Mutating a nanobody against a tetratricopeptide repeat protein

The target is a tetratricopeptide repeat-containing protein from Alphaproteobacteria: MRKAADILYLLSTYAIKGQFVEKALIYSQSGHHLFPQDTRLLETYVFSLLLNGNYEKAEEVLKSTDIRSQNLDFLRLRLSMILKKTTEEKTQLARMYLST

The starting nanobody, numbered sequentially along its chain, is: QVQLVESGGGLVQAGGSLRLSCAASGYNISFYNMGWYRQAPGKERELVAGISADNGSPYYADSVKGRFTISRDNAKNTVYLQMNSLKPEDTAVYYCAASYFFLPFLPYWGQGTQVTVSS

Here is the predicted structure of the unmutated complex.
Amino acid sequence: MRKAADILYLLSTYAIKGQFVEKALIYSQSGHHLFPQDTRLLETYVFSLLLNGNYEKAEEVLKSTDIRSQNLDFLRLRLSMILKKTTEEKTQLARMYLST
Amino acid sequence: QVQLVESGGGLVQAGGSLRLSCAASGYNISFYNMGWYRQAPGKERELVAGISADNGSPYYADSVKGRFTISRDNAKNTVYLQMNSLKPEDTAVYYCAASYFFLPFLPYWGQGTQVTVSS
Repeated sequence: MRKAADILYLLSTYAIKGQFVEKALIYSQSGHHLFPQDTRLLETYVFSLLLNGNYEKAEEVLKSTDIRSQNLDFLRLRLSMILKKTTEEKTQLARMYLST
Repeated sequence: QVQLVESGGGLVQAGGSLRLSCAASGYNISFYNMGWYRQAPGKERELVAGISADNGSPYYADSVKGRFTISRDNAKNTVYLQMNSLKPEDTAVYYCAASYFFLPFLPYWGQGTQVTVSS
């Protein structure tokens, strides 16, 4: 079980590095489906969605998970900026998250 | 494919200034940690300056603090290295590097630009 999650993670990250964005999405989506609690696969899946321009699906996935990580928080803030362009109620949270 | 293209290198006298540019294509650099590395002949490549994706706070090697400034322009998808008070020891090939914020171990590299500082 763990070996399959590690393999799908490696395949998706190398696909991201090589700019094979459709393959990155296939591997990371399958990985997240099979291993829904693996944080690495969720992060990779959300980022692969962004690379493919699937912003609305990325928002759905982020809203549907109770998993928290700094990488997911970064992705939530960046996606919010892409979709909604500057809202005042999100400025406090973005400032806190984007500072050191 | 992500491509990083450096420019702005050249020959300059000691005490002079150069501004290096690194133009990225294909992706929004706001998702990237960006950095400048240099490699002098016979030496290992070393990190000179970096700027993270998530906070913009720059890092500088001790040898360049106060003389070099890294900055980014997300609208132009470009990272800059302003190099002031140049010394002969700054002579090297300068490389731009980029990595996704969560994959720092998989960097992209530019091809490098030569900086030569004469006495």

Nothing here is measured; every structure and every effect on binding is a prediction.

1. A53S/N55E/Y100Q makes two CDR2 positions more polar and removes a CDR3 aromatic. The starting nanobody, our running best, has no reliable placement on the target, so the old residues have no assignable contacts. Predicted affinity following these mutations turns out lower. The variant also fails to settle, leaving the cause unclear.

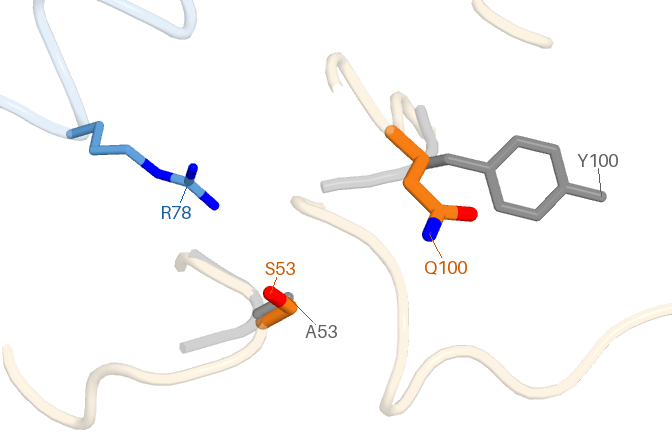
Y100Q and A53S near target Arg78, with the old binder overlaid on the new pose, old side chains in gray, new ones in orange and target residues in blue. Throughout, dashed lines are the polar contacts of just the one model drawn; a bond that most other predictions lack is treated as absent in the text.

2. D54V/N55G/Y100F/F102H removes two polar CDR2 side chains and alters two CDR3 rings, none with known partners. With these included, the binder is expected to underperform the running best. Its position remains uncertain, and no single mutation can be blamed.

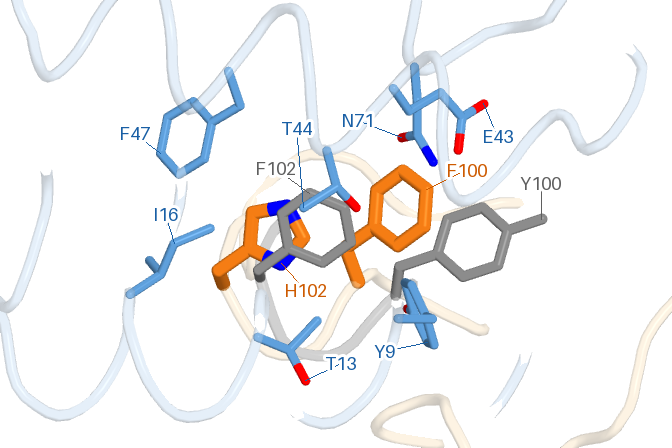
Y100F and F102H near target Thr13, Ile16, Thr44 and Phe47, with the old binder overlaid on the new pose.

3. Y27V/F102S/Y108E replaces one aromatic in CDR1 and two in CDR3, again without established contacts. The variant is predicted to bind less avidly than the running best. No trustworthy pose emerges, though losing three rings may simply leave less surface to bury.

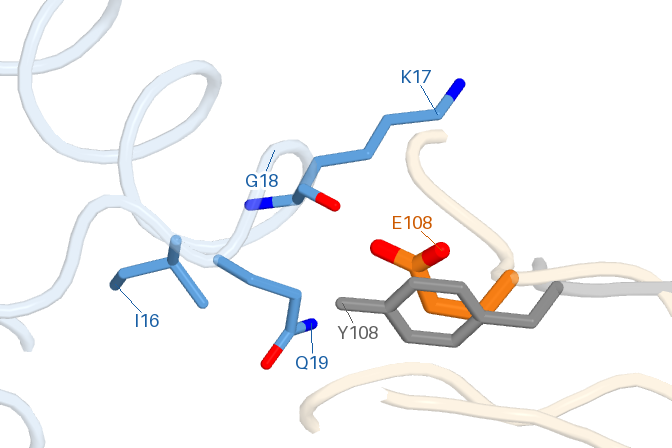
Y108E beside target Ile16, Lys17, Gly18 and Gln19.

4. Y27L/F31L/L106V shrinks two CDR1 rings and a CDR3 leucine, whose partners are unknown. The computed affinity trails that of the running best. There is still no dependable complex to inspect, but greasy character alone may not compensate for lost size and shape.

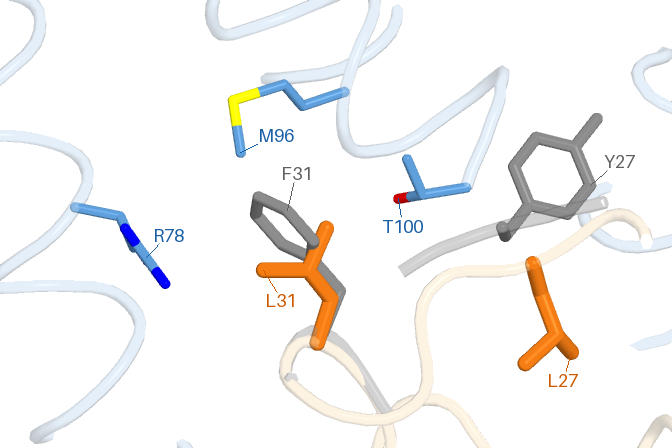
F31L and Y27L near target Arg78, Met96 and Thr100, with the old binder overlaid on the new pose.

5. A53S, now alone, adds a hydroxyl to a CDR2 alanine with no defined contacts. The variant's modelled affinity, compared with that of the running best, is lower. Serine is disfavored in this background, but without a settled pose the reason is unknown.

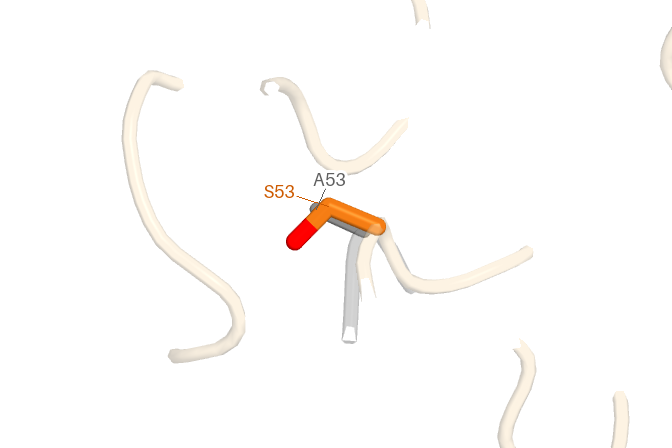
A53S with the old binder overlaid on the new pose and no target residue near enough to draw.

6. F31G removes an entire CDR1 side chain, whose contacts are likewise undefined. Predicted affinity following F31G turns out lower. Docking remains uncertain; the missing ring could matter, as could the flexibility glycine gives the loop.

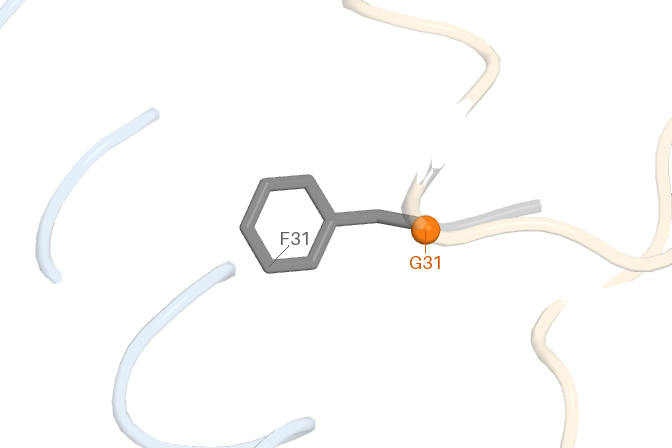
F31G with the old binder overlaid on the new pose and no target residue within drawing range.

7. F101Q/F102I/Y108M trades three CDR3 aromatics, none with an assigned partner, for nonaromatic side chains. With this set, the binder is expected to underperform the running best. It too lacks a clear pose, although the result resembles the earlier removals of rings.

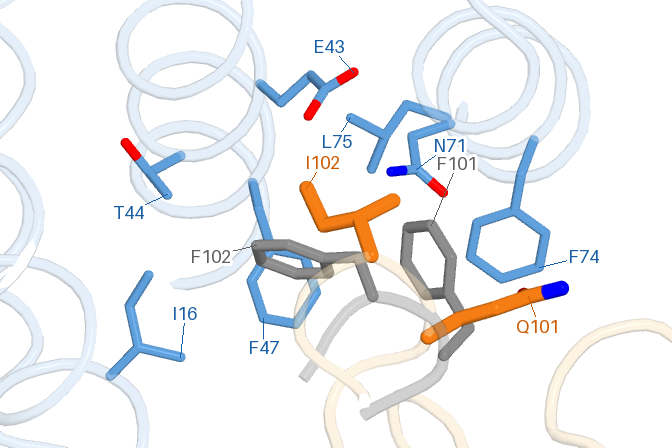
F102I and F101Q near target Thr44, Phe47, Asn71 and Phe74.

8. D54V/Y100F/F102H repeats design 2 while keeping Asn55, so the old contacts are again unknown. The variant is predicted to bind less avidly than the running best. No firm placement appears, but N55G is evidently not needed for the loss.

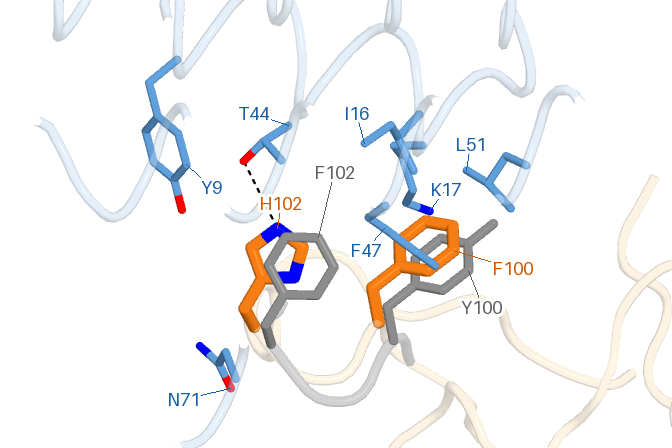
F102H and Y100F near target Ile16, Thr44 and Phe47, with the old binder overlaid on the new pose.

9. Y108W enlarges the ring at the end of CDR3, where tyrosine has no assignable contact. The computed affinity exceeds that of the running best, and the mutation is carried forward. A defined pose now appears, with Trp108 against target Lys17. The broad indole plausibly suits the hydrocarbon portion of that lysine.

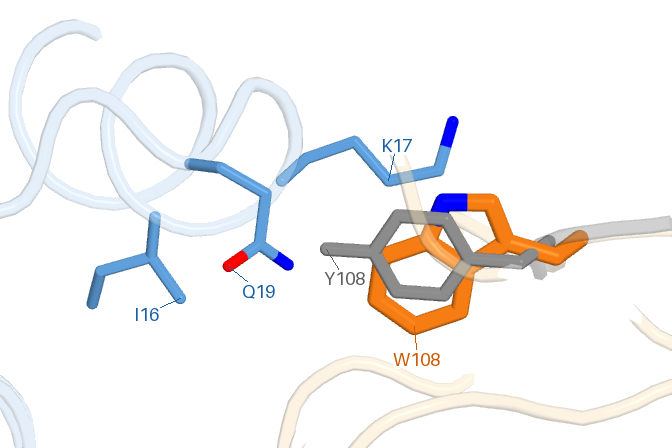
Y108W beside target Ile16, Lys17 and Gln19.

10. D54V, by itself, replaces a CDR2 aspartate lying against target Phe74. The variant's modelled affinity is higher than that of the running best, so Val54 stays. Valine keeps the contact, and a nonpolar side chain probably suits that ring better than a carboxylate that prefers water. Binder Ser30 now hydrogen bonds to target Arg78 through its side chain instead of its backbone, while binder Ala53 loses its contacts with Phe74 and Arg78. The losses in designs 2 and 8 may therefore reflect the accompanying mutations or the different background.

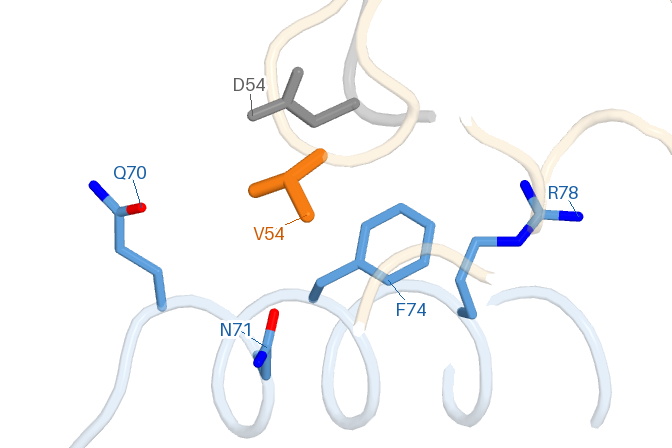
D54V near target Asn71, Phe74 and Arg78.

11. Y27T/F101I/L106F alters CDR1 and CDR3. Tyr27 has no consistent contact, Phe101 nestles among target Phe47, Asn71, Phe74 and Leu75, and Leu106 rests against target Thr13, Tyr14 and Lys17. Predicted affinity following these mutations turns out far lower. The defined pose disappears. Disturbing two well-packed CDR3 side chains is a likely cause, but their effects cannot be separated.

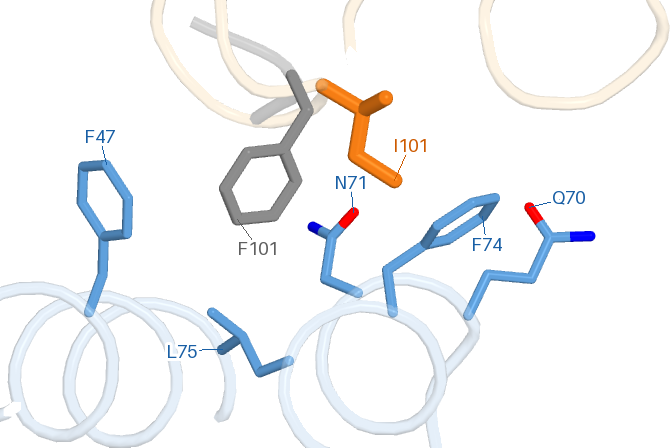
F101I among target Phe47, Asn71, Phe74 and Leu75.

12. N28S shortens a CDR1 residue that only grazes target Arg78. With N28S included, the binder is expected to underperform the running best. Serine grazes Arg78 too, and binder Tyr27 gains a hydrogen bond to the backbone of target Ile16. However, binder Leu106 leaves target Tyr14, and binder Pro107 loses its backbone hydrogen bond to target Lys17. The cost may lie in those indirect changes.

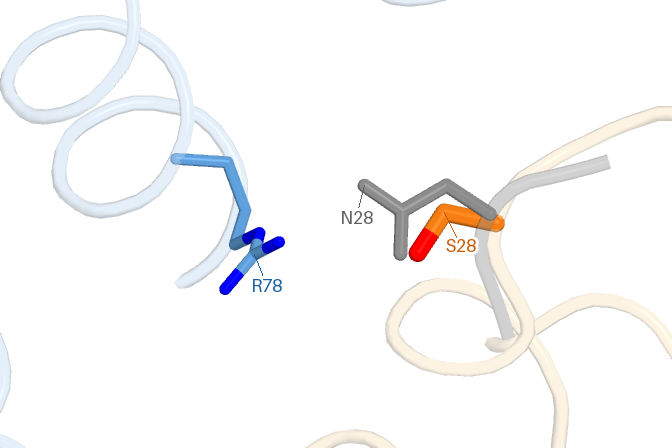
N28S near target Arg78.

13. Y100F removes the hydroxyl from a CDR3 ring that sits against target Ile16 and Phe47. The variant is predicted to bind less avidly than the running best. Phenylalanine keeps both partners, so the contacts do not explain the drop.

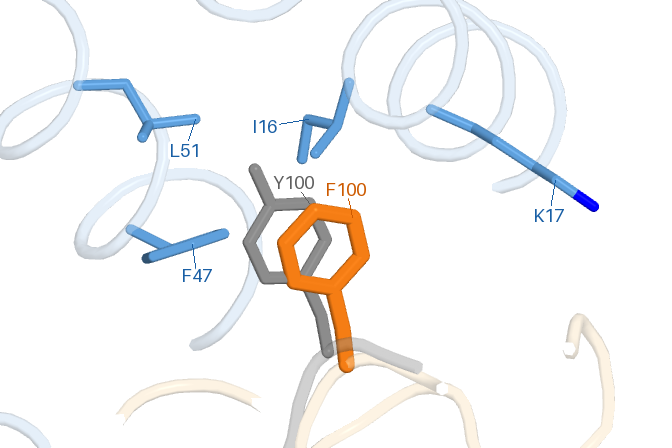
Y100F near target Ile16, Phe47 and Leu51.

14. N28Y/V54W/F101V/W108D touches all three loops. On the target, Asn28 brushes Arg78, Val54 meets Phe74, Phe101 contacts Phe47, Asn71, Phe74 and Leu75, and Trp108 lies against Lys17. The computed affinity trails that of the running best by a wide margin.
The binder shifts: Tyr28 reaches target Leu93, Met96 and Tyr97, Trp54 covers target Asp73 and Phe74, and Asp108 forms a salt bridge with Lys17. But Val101 retains only Phe74, binder Tyr100 loses target Ile16 and Phe47, and binder Phe102 loses target Thr44. Binder Arg72 also approaches the like-charged target Arg78. The new outlying contacts apparently cannot repay the damage to central packing.

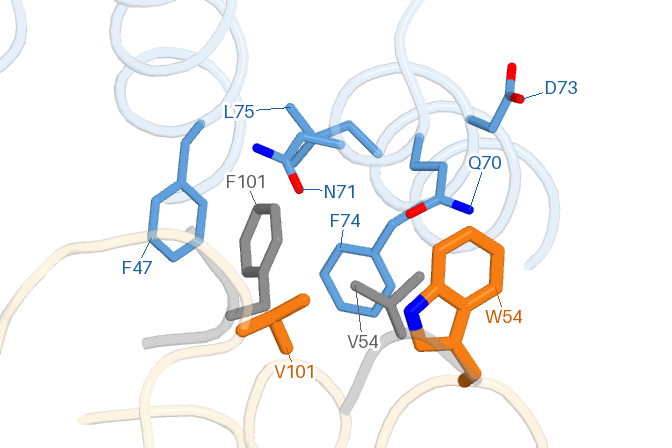
V54W and F101V near target Phe47, Asp73, Phe74 and Leu75.

15. Y32L replaces a CDR1 ring that makes no persistent target contact. The variant's modelled affinity is about the same as that of the running best, which stays in place. Leucine finds no steady partner either, and neighboring Phe31 loses its contact with target Leu50. Neither that contact nor the ring at 32 seems essential.

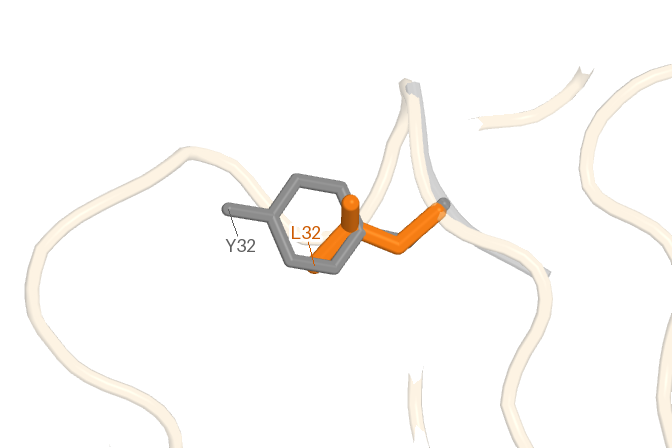
Y32L, with no target residue close enough to draw.

16. Y32L/Y100F/W108Y combines two earlier mutations with a return to tyrosine at 108. Tyr32 has no steady partner, Tyr100 contacts target Ile16 and Phe47, and Trp108 contacts target Lys17. Predicted affinity following this combination turns out higher, and all three mutations are kept. Leu32 stays off the target, Phe100 keeps both partners, and binder Phe31 again loses target Leu50. Tyr108 lies against Lys17 and adds a hydrogen bond to its backbone. That bond is an appealing explanation, since the other two mutations do not help singly, but W108Y is never tested alone. Together with design 9, this suggests the preferred ring depends on context.

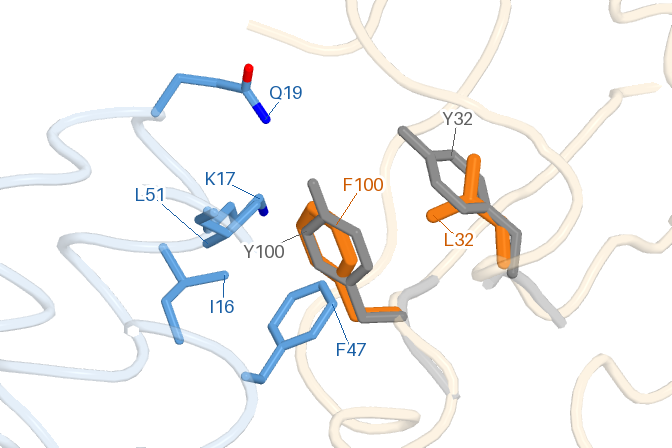
Y100F and Y32L, with target Ile16, Lys17, Phe47 and Leu51 shown.

17. S52R/S99R/P107W replaces two serines, in CDR2 and CDR3, that lack lasting target contacts, and a proline whose backbone hydrogen bonds to target Lys17. With these included, the binder is expected to outbind the running best, and the set is carried forward. Neither arginine engages the target steadily, and Trp107 only brushes Lys17. The gains are in CDR1, where the Gly26 backbone hydrogen bonds to target Gln19, and Tyr27 both packs against target Ile16 and bonds to its backbone. The mutations may act indirectly, by changing how the loops sit.

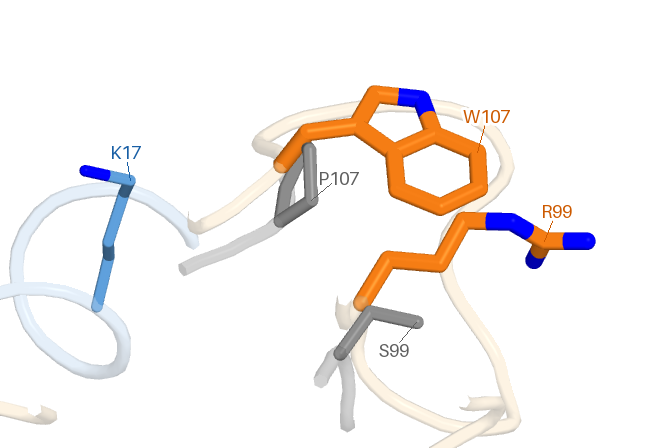
P107W and S99R, with target Lys17 shown.

18. N28S/N55G/P58T/L103I spans the three loops. Asn28 now skims target Met96 and Tyr97, Asn55 and Pro58 have no stable partners, and Leu103 contacts target Tyr9 and Thr13. The variant is predicted to bind more avidly than the running best and takes its place. Ser28, Gly55 and Thr58 make no regular contacts, and Ile103 keeps only Thr13, so the contacts do not account for the gain. N28S, unfavorable alone in design 12, is at least tolerated in this company.

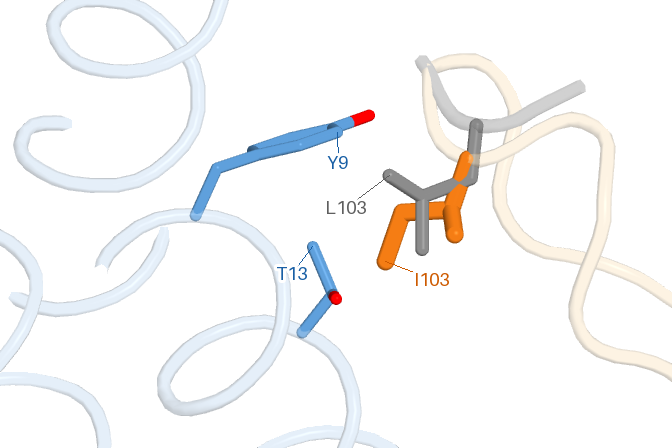
L103I near target Tyr9 and Thr13.

19. F31Y/F101L/L106I makes three seemingly conservative swaps. On the target, Phe31 contacts Phe47, Phe74 and Arg78, Phe101 contacts Phe47, Asn71, Phe74 and Leu75, and Leu106 contacts Thr13, Tyr14 and Lys17. The computed affinity falls far below that of the running best. A reliable pose is lost, suggesting that these sites demand particular shapes. All three large losses involve replacing Phe101, though always alongside other mutations.

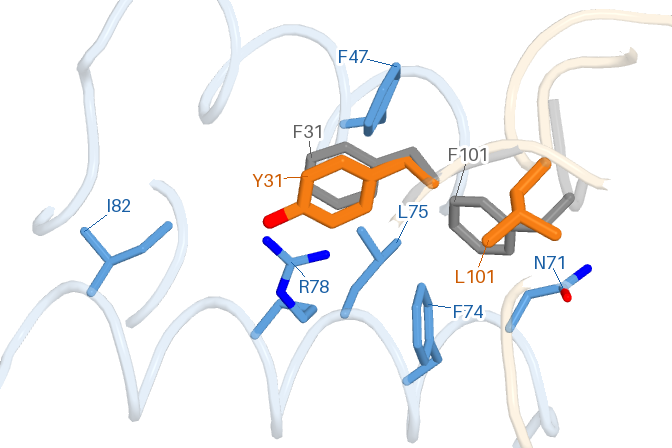
F31Y and F101L near target Phe47, Phe74, Leu75 and Arg78, with the variant overlaid on the earlier design's pose.

The overall best is design 18, which carries N28S/Y32L/S52R/D54V/N55G/P58T/S99R/Y100F/L103I/P107W. It has a confidently modelled interface and is predicted to bind far better than the start.

Its sequence is: QVQLVESGGGLVQAGGSLRLSCAASGYSISFLNMGWYRQAPGKERELVAGIRAVGGSTYYADSVKGRFTISRDNAKNTVYLQMNSLKPEDTAVYYCAARFFFIPFLWYWGQGTQVTVSS

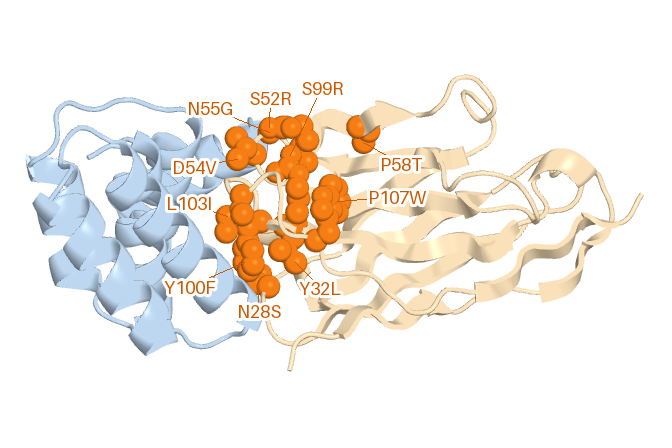
The whole final complex, with the target in pale blue, the binder in pale orange and side chains that differ from the start as orange spheres.

For this target, the predictions favor a largely aromatic, hydrophobic surface laid across its helices. Binder Phe31, Phe100, Phe101 and Phe102 surround target Phe47, with Phe101 also reaching Asn71, Phe74 and Leu75, and Phe102 reaching Glu43 and Thr44. Beside target Phe74, valine is favored over aspartate at binder position 54. Binder Ile103, Phe105 and Leu106 extend the nonpolar cover over target Tyr9, Leu10, Thr13 and Tyr14, and position 108 suits a ring against target Lys17.

Around that core, the favored design uses hydrogen bonds: Tyr27 and Tyr108 to the backbones of target Ile16 and Lys17, Ser30 to target Arg78, and the backbones of Gln1, Val2 and Gly26 to target Gln19. Positions with little direct contact, such as 28, 32, 52, 55, 58 and 99, leave more room for change, though combinations matter. The predictions argue against stripping the central rings, especially Phe101, against assuming that similar hydrophobic side chains are interchangeable at 31, 101 and 106, and against buying peripheral contacts at the expense of core packing.